# A minibinder against a Pseudomonadota lysozyme

The binder covers a patch of this lysozyme where helices meet a pair of strands. The helical part offers threonines and arginines, while a tryptophan, a tyrosine and the edge of a strand lie alongside. Against this surface the 92-residue minibinder lays the strands of its own sheet. All structures and binding effects described here are computed, not measured.

Target sequence: MSESIRIATPLTKLSEGLRLRSYVCPAGKLTIGYGHTGYDVTPGLTITQERADALLEADLAKALAGVRKYVHVPLTAQQEAALVDFVFNLGAERLRTSTLLRLLNSGNYASVSTQLPRWVYGEVNGKAKRLPGLIVRRRANVAMWETRS

Starting binder: MVVEHYDGDTGSLLGIYSESSKSERVDKSKYDYIWIVALEDEELLAELNVFRDGSVDVDQMRASKDEIREIVEILKELGLPVAFEELFKHRQ

In silico complex, binder last:
Amino acid sequence: MSESIRIATPLTKLSEGLRLRSYVCPAGKLTIGYGHTGYDVTPGLTITQERADALLEADLAKALAGVRKYVHVPLTAQQEAALVDFVFNLGAERLRTSTLLRLLNSGNYASVSTQLPRWVYGEVNGKAKRLPGLIVRRRANVAMWETRS
Amino acid sequence: MVVEHYDGDTGSLLGIYSESSKSERVDKSKYDYIWIVALEDEELLAELNVFRDGSVDVDQMRASKDEIREIVEILKELGLPVAFEELFKHRQ
């Protein structure tokens, strides 16, 4: 397990919460565990805590791969962890096309602290609305980004 | 439609433009870029950054063609002109 995944895991767990029975999230997707979605999630599915942890580890590894694919400048483990949680939540495509990434890849590390708080709109019944939970999560991403390590 | 605009470097609010309370023009020479959030009834329509050289980055585009026209007109009134085609090409 990479250090950035280890650092991101508590924040991702707290932000996603745990559900051991599948449900439909506000965006309309079948979801289980710590925010896991996919073909393996069916109505009425129940999983163990061990399976939820395994799904989270795999999903965080996918997020990390996305970060490392698109970020072309050095990151500390704390900085990488902040972006791992960001990509876990919003997807690698959002990172790929973002002003955040363009500025970071040009060497502007400080801009990430002002760009992260902008990503606070989530889907509620097909409309992108400012969500308090995302505001809190982005503040945690900024704090993680700014932590010396 | 409401258009919030911020100093891109600091995130500080510069103004909120609406039909009932039009904000002052932005002196873009004071900023590296201006962060723009366009909303209708609290729904996000577009999120973009207008740079001093007139270039624009579009982080999110959910606006209809007519809403994009309205955004372009508001940006012109704010002193941040952007070509319609620069925004429309991001429409999905």

Residues numbered 94 and above belong to the target, and those with lower numbers to the binder. Initially, binder L44 pairs backbone to backbone with target A128, W35 lies against R118, and N49, D57 and D59 surround T99. Each variant is made from the incumbent, the best design so far, and compared with it.

## The strands facing Y121, T99 and R118

The first variant combines L44I and Q60M, and predicted affinity falls. I44, in strand 4, keeps the leucine's contacts with Y121 and A128, including the backbone hydrogen bond. In strand 5, however, Q60 rested on W119, whereas methionine turns toward Y121 and A128, and L39 loses its hold on Y121. Crowding around the tyrosine is plausible, though either replacement could be responsible.

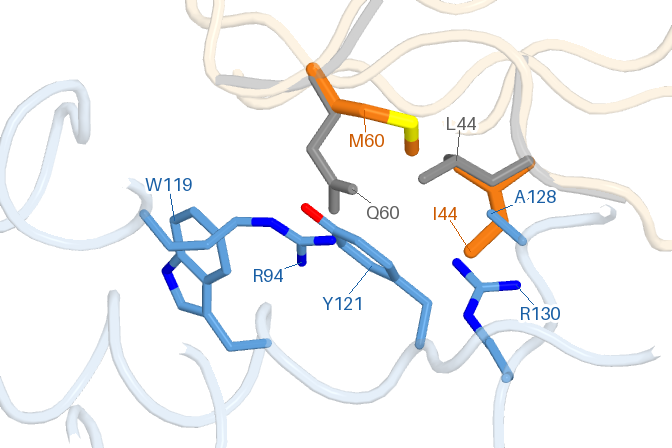
L44I and Q60M near target W119, Y121 and A128, with old side chains in gray, new ones in orange and target residues in blue. Each close-up shows one of several predicted models, with close polar atoms joined by dashes; only those that persist from model to model count as bonds in the text.

With S18T and D57E, predicted binding is stronger, and this variant becomes the incumbent. Loop position 18 has no lasting contact with the target in either form. E57, in strand 5, retains the aspartate's hydrogen bond to T99 and salt bridge to R102 but no longer packs against T99, and D59 loses one hydrogen bond to that threonine. The extra methylene may let the carboxylate meet R102 more comfortably, but the two replacements are not separated here.

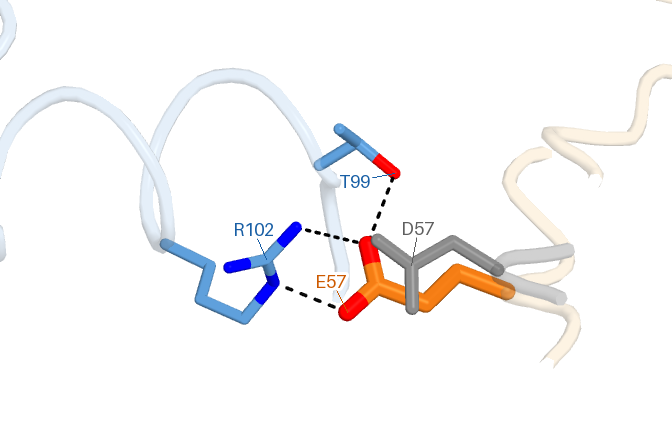
D57E beside target T99 and R102.

E47Q raises predicted affinity and is also carried forward. Although this strand 4 glutamate began with a salt bridge to R118, in the incumbent it only grazes R118 and Y121. Glutamine forms a hydrogen bond to the R118 backbone. An amide can donate a hydrogen bond where a carboxylate cannot, which probably makes better use of the position.

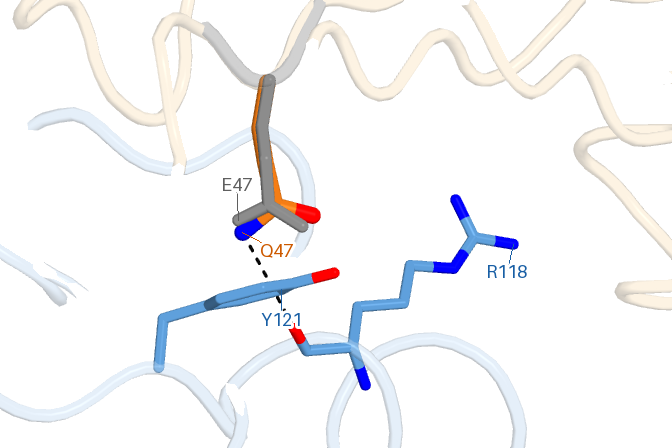
E47Q with target R118 and Y121.

E57P is predicted to be harmless but no improvement, so glutamate stays. Proline still lies against R102, while giving up the salt bridge and the hydrogen bond to T99. Its neighbors may compensate: F51 gains packing on T99 and L103, and S55 hydrogen-bonds to R102.

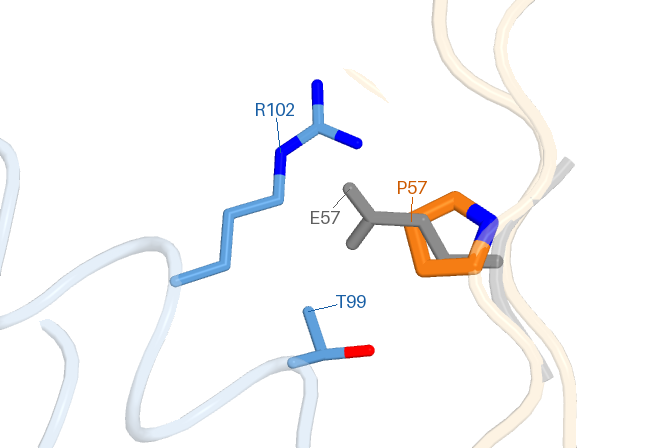
E57P next to target T99 and R102.

D59E, farther along strand 5, makes predicted binding much weaker. Aspartate hydrogen-bonds to the T99 backbone and sits against W119. Glutamate does both and adds contacts with S98 and T99, but N49 loses its packing on T99 and E57 its packing on R102. The longer side chain seems to win its own contacts at its neighbors' expense.

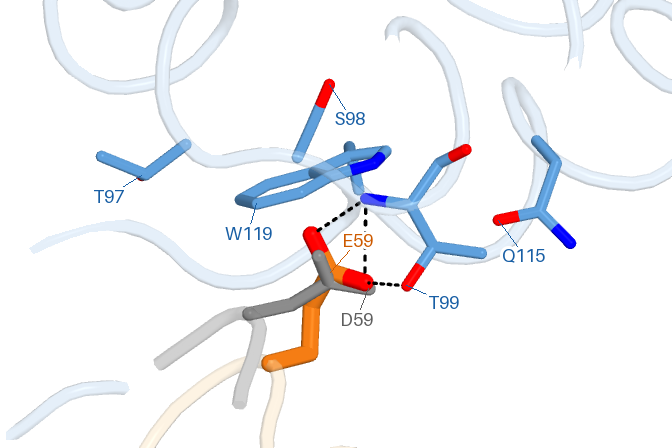
D59E among target S98, T99 and W119.

The pair L39A and Q47L is predicted to be harmful. Alanine in strand 3 cannot reach Y121 as L39 did, and leucine at 47 has no polar group to bond with the R118 backbone. The backbone of G8 also loses a hydrogen bond to R118. That arginine finds new partners in the L48 backbone and D59, apparently without making up the losses.

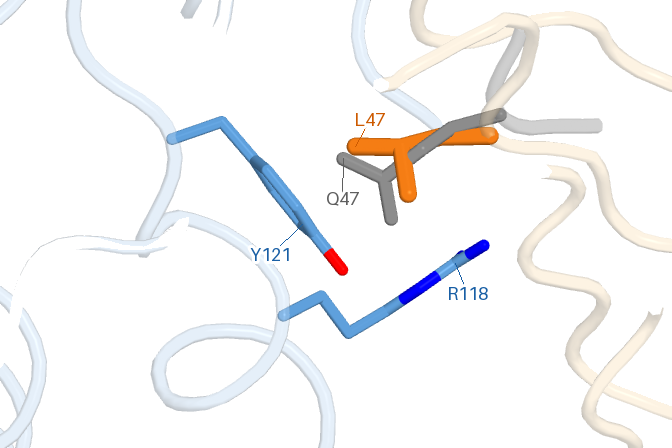
Q47L near target R118 and Y121.

When D59E is combined with D9S, predicted affinity is lower than the incumbent's. Loop position 9 merely brushes T114 as either residue. E59 again costs N49 and E57 their packing, and the G8 bond goes too. This time E59 forms a salt bridge with R118 and Q47 gains a hydrogen bond to it, which may explain why the penalty is smaller than for D59E alone.

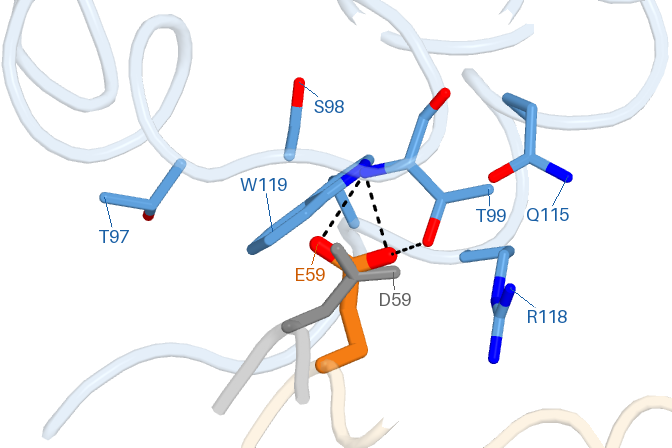
D59E with target S98, T99, R118 and W119.

## The loop beside A128 and K129

E42D leaves predicted affinity essentially unchanged and is not kept. Both acids sit at the fringe of the interface, scarcely reaching A128 and K129, so shortening the side chain has little to disturb.

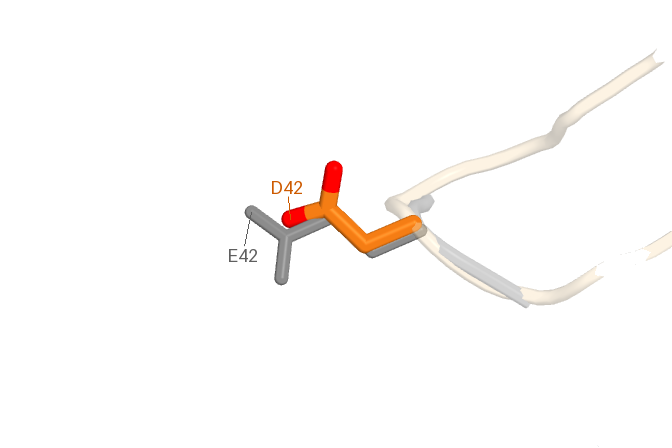
E42D, with no target residue close enough to be drawn.

## Around T99 and W119

A variant carrying N49H and D59V is predicted to bind more weakly. In strand 4, histidine preserves the asparagine's hydrogen bond and packing at T99 and adds a bond to R118. Valine stays against W119 but cannot hydrogen-bond to the T99 backbone, and Q60 comes off W119. These losses are the likelier cause, though histidine is not tested alone.

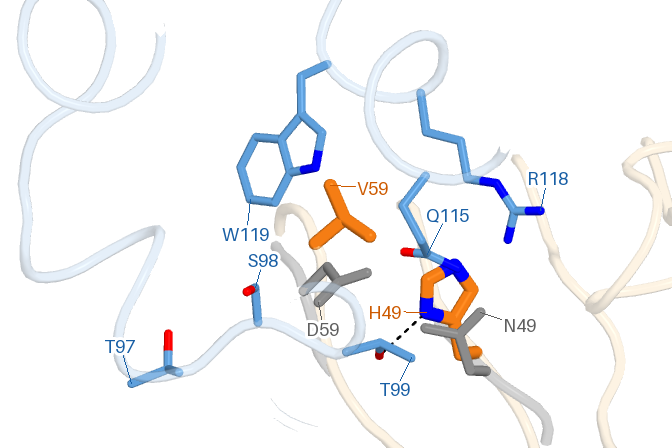
N49H and D59V near target T99, R118 and W119.

Predicted affinity falls sharply with D59E and Q60L. Neither new residue holds a steady contact, so the T99 backbone bond and both residues' packing on W119 disappear. Q47 also lets go of the R118 backbone, and N49 no longer packs against T99. Since D59E is very costly by itself, the leucine's share is uncertain.

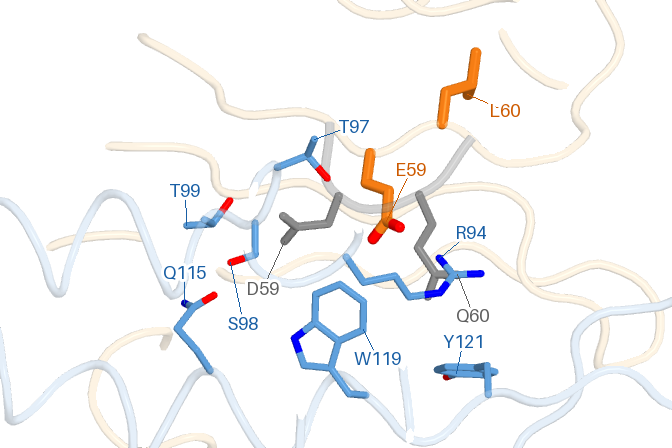
D59E and Q60L with target T99, W119 and Y121.

N49I with Q60R is predicted to be very harmful. Isoleucine packs against T99 and R118 but cannot make the asparagine's hydrogen bond. Arginine keeps contact with W119 and gains a salt bridge to E123, yet brings its positive charge up against R94. G8 also shifts its bond from R118 to T114. Lost hydrogen bonding and charge repulsion could both contribute.

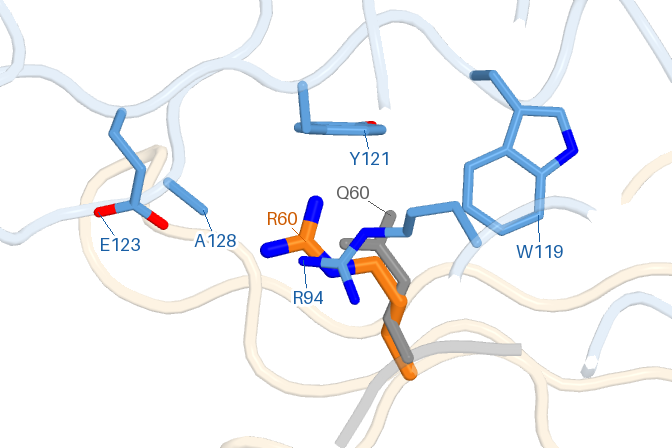
Q60R among target R94, W119 and E123.

## Strand 3 and the flanking loops

For V37F with E43S, predicted binding is far weaker. In strand 3, valine only skims Y121, whereas phenylalanine presses on both Y121 and R118, and the bond from Q47 to the R118 backbone is lost. In strand 4, serine keeps the glutamate's contact with K127 and hydrogen-bonds to K129. The bulky ring may displace Q47, and removing an acid beside two lysines may also hurt.

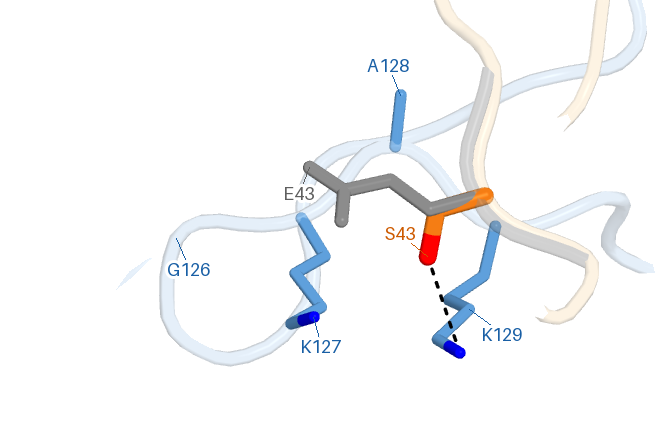
E43S beside target K127 and K129.

Y33M and E42W together lower predicted affinity greatly. Methionine lacks the hydroxyl of the strand 3 tyrosine, loses its hydrogen bond to Q115 and makes only glancing contacts. The G8 bond to R118 goes as well, although D59 gains a salt bridge there. W42 remains as peripheral as the glutamate, so the contacts point more toward position 33.

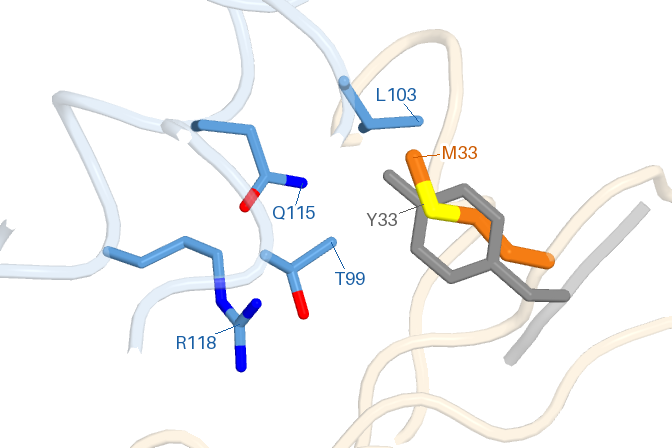
Y33M near target T99, L103 and Q115.

D9L makes no appreciable difference to predicted binding, and aspartate stays. The acid only brushed T114, and leucine does no more than brush S111, T114 and R118, too lightly to bury much hydrophobic surface.

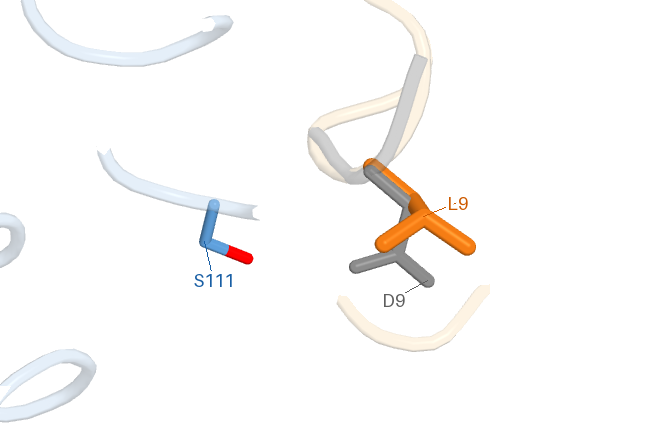
D9L near target S111.

Pairing Y33M with E57D weakens predicted binding. Methionine now settles against L103, but the Q115 hydrogen bond is again missing. D57 keeps the bond to T99 and the salt bridge to R102 while losing its packing on that arginine, and Q47, D59 and Q60 pick up contacts. The result is consistent with a preference for both Y33 and E57, without isolating either.

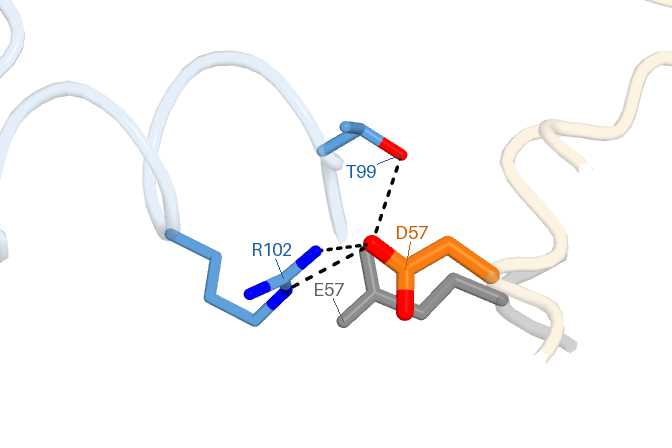
E57D with target T99 and R102.

The variant with R62W and F88D is predicted to bind more tightly and becomes the incumbent. R62, in the loop after strand 5, made a salt bridge to E123, bonded to the G126 backbone and touched A128, but lay close to the like charge of R94. Tryptophan trades those polar interactions for packing against E123 and A128. Meanwhile Y33 gains a hydrogen bond to R118, and E43 a salt bridge to K129. Position 88, in helix 2, makes no steady target contact, but both replacements make the binder more negative, which may suit this basic surface. Neither can be credited alone.

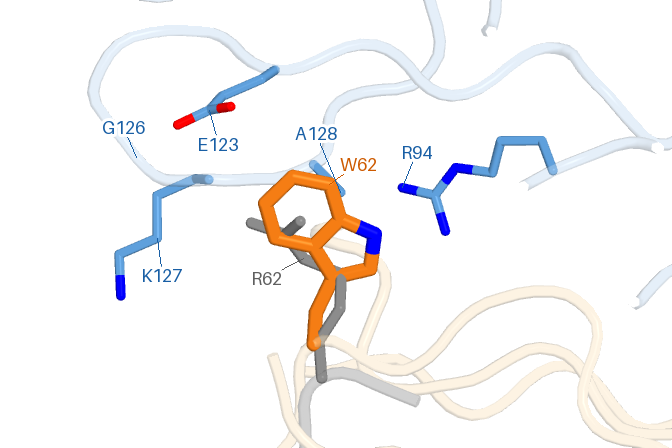
R62W with target R94, E123, G126 and A128.

With G8R, predicted affinity drops steeply. The loop glycine hydrogen-bonded to R118 through its backbone, and the arginine variant cannot be placed on the target with confidence, so it has no reliable contacts to interpret. A large positive side chain beside R118 could clash or repel, or the loop may need glycine's flexibility.

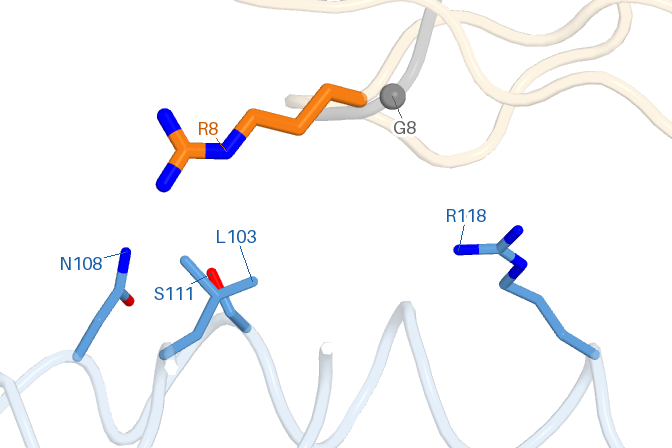
G8R near target L103, S111 and R118.

## What this surface asks of a binder

The best design carries S18T, E47Q, D57E, R62W and F88D. Its interface is modelled with confidence, and its predicted affinity is much higher than that of the starting binder.

Final binder: MVVEHYDGDTGSLLGIYTESSKSERVDKSKYDYIWIVALEDEELLAQLNVFRDGSVEVDQMWASKDEIREIVEILKELGLPVAFEELDKHRQ

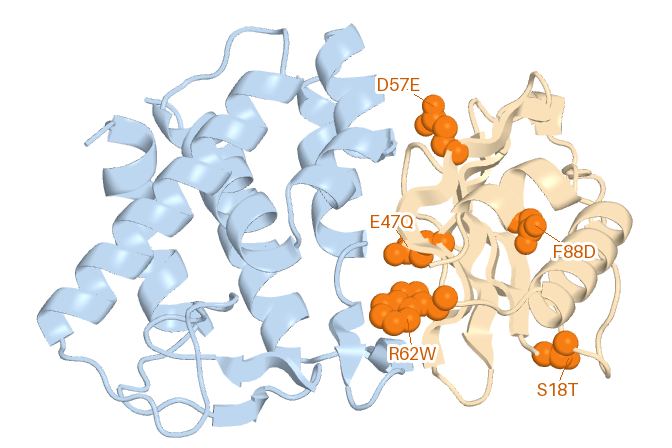
The final complex, with the target in pale blue, the binder in pale orange and side chains that differ from the start as orange spheres.

The predictions favor compact polar residues around target T99, above all aspartate at binder position 59, with asparagine at 49. Glutamate at 57 suits R102, although proline is tolerated. Around R118 they favor glutamine at 47, glycine at 8 and a tyrosine at 33 that also reaches Q115, while W35, never varied, packs against the arginine.

Toward the target's strands, the favored arrangement has L39 and L44 on Y121, the backbone of 44 paired with A128, Q60 on W119, E43 beside K127 and K129, and tryptophan at 62 over E123 and A128. Several of these preferences rest on paired replacements and remain tentative. The side chains at 9 and 42 appear to contribute little.

The predictions argue most directly against lengthening D59 or placing arginine at 8. They also suggest avoiding positive charge near R94, extra bulk at 37, and hydrophobic side chains where a polar one already makes a hydrogen bond to the T99 backbone, Q115 or R118.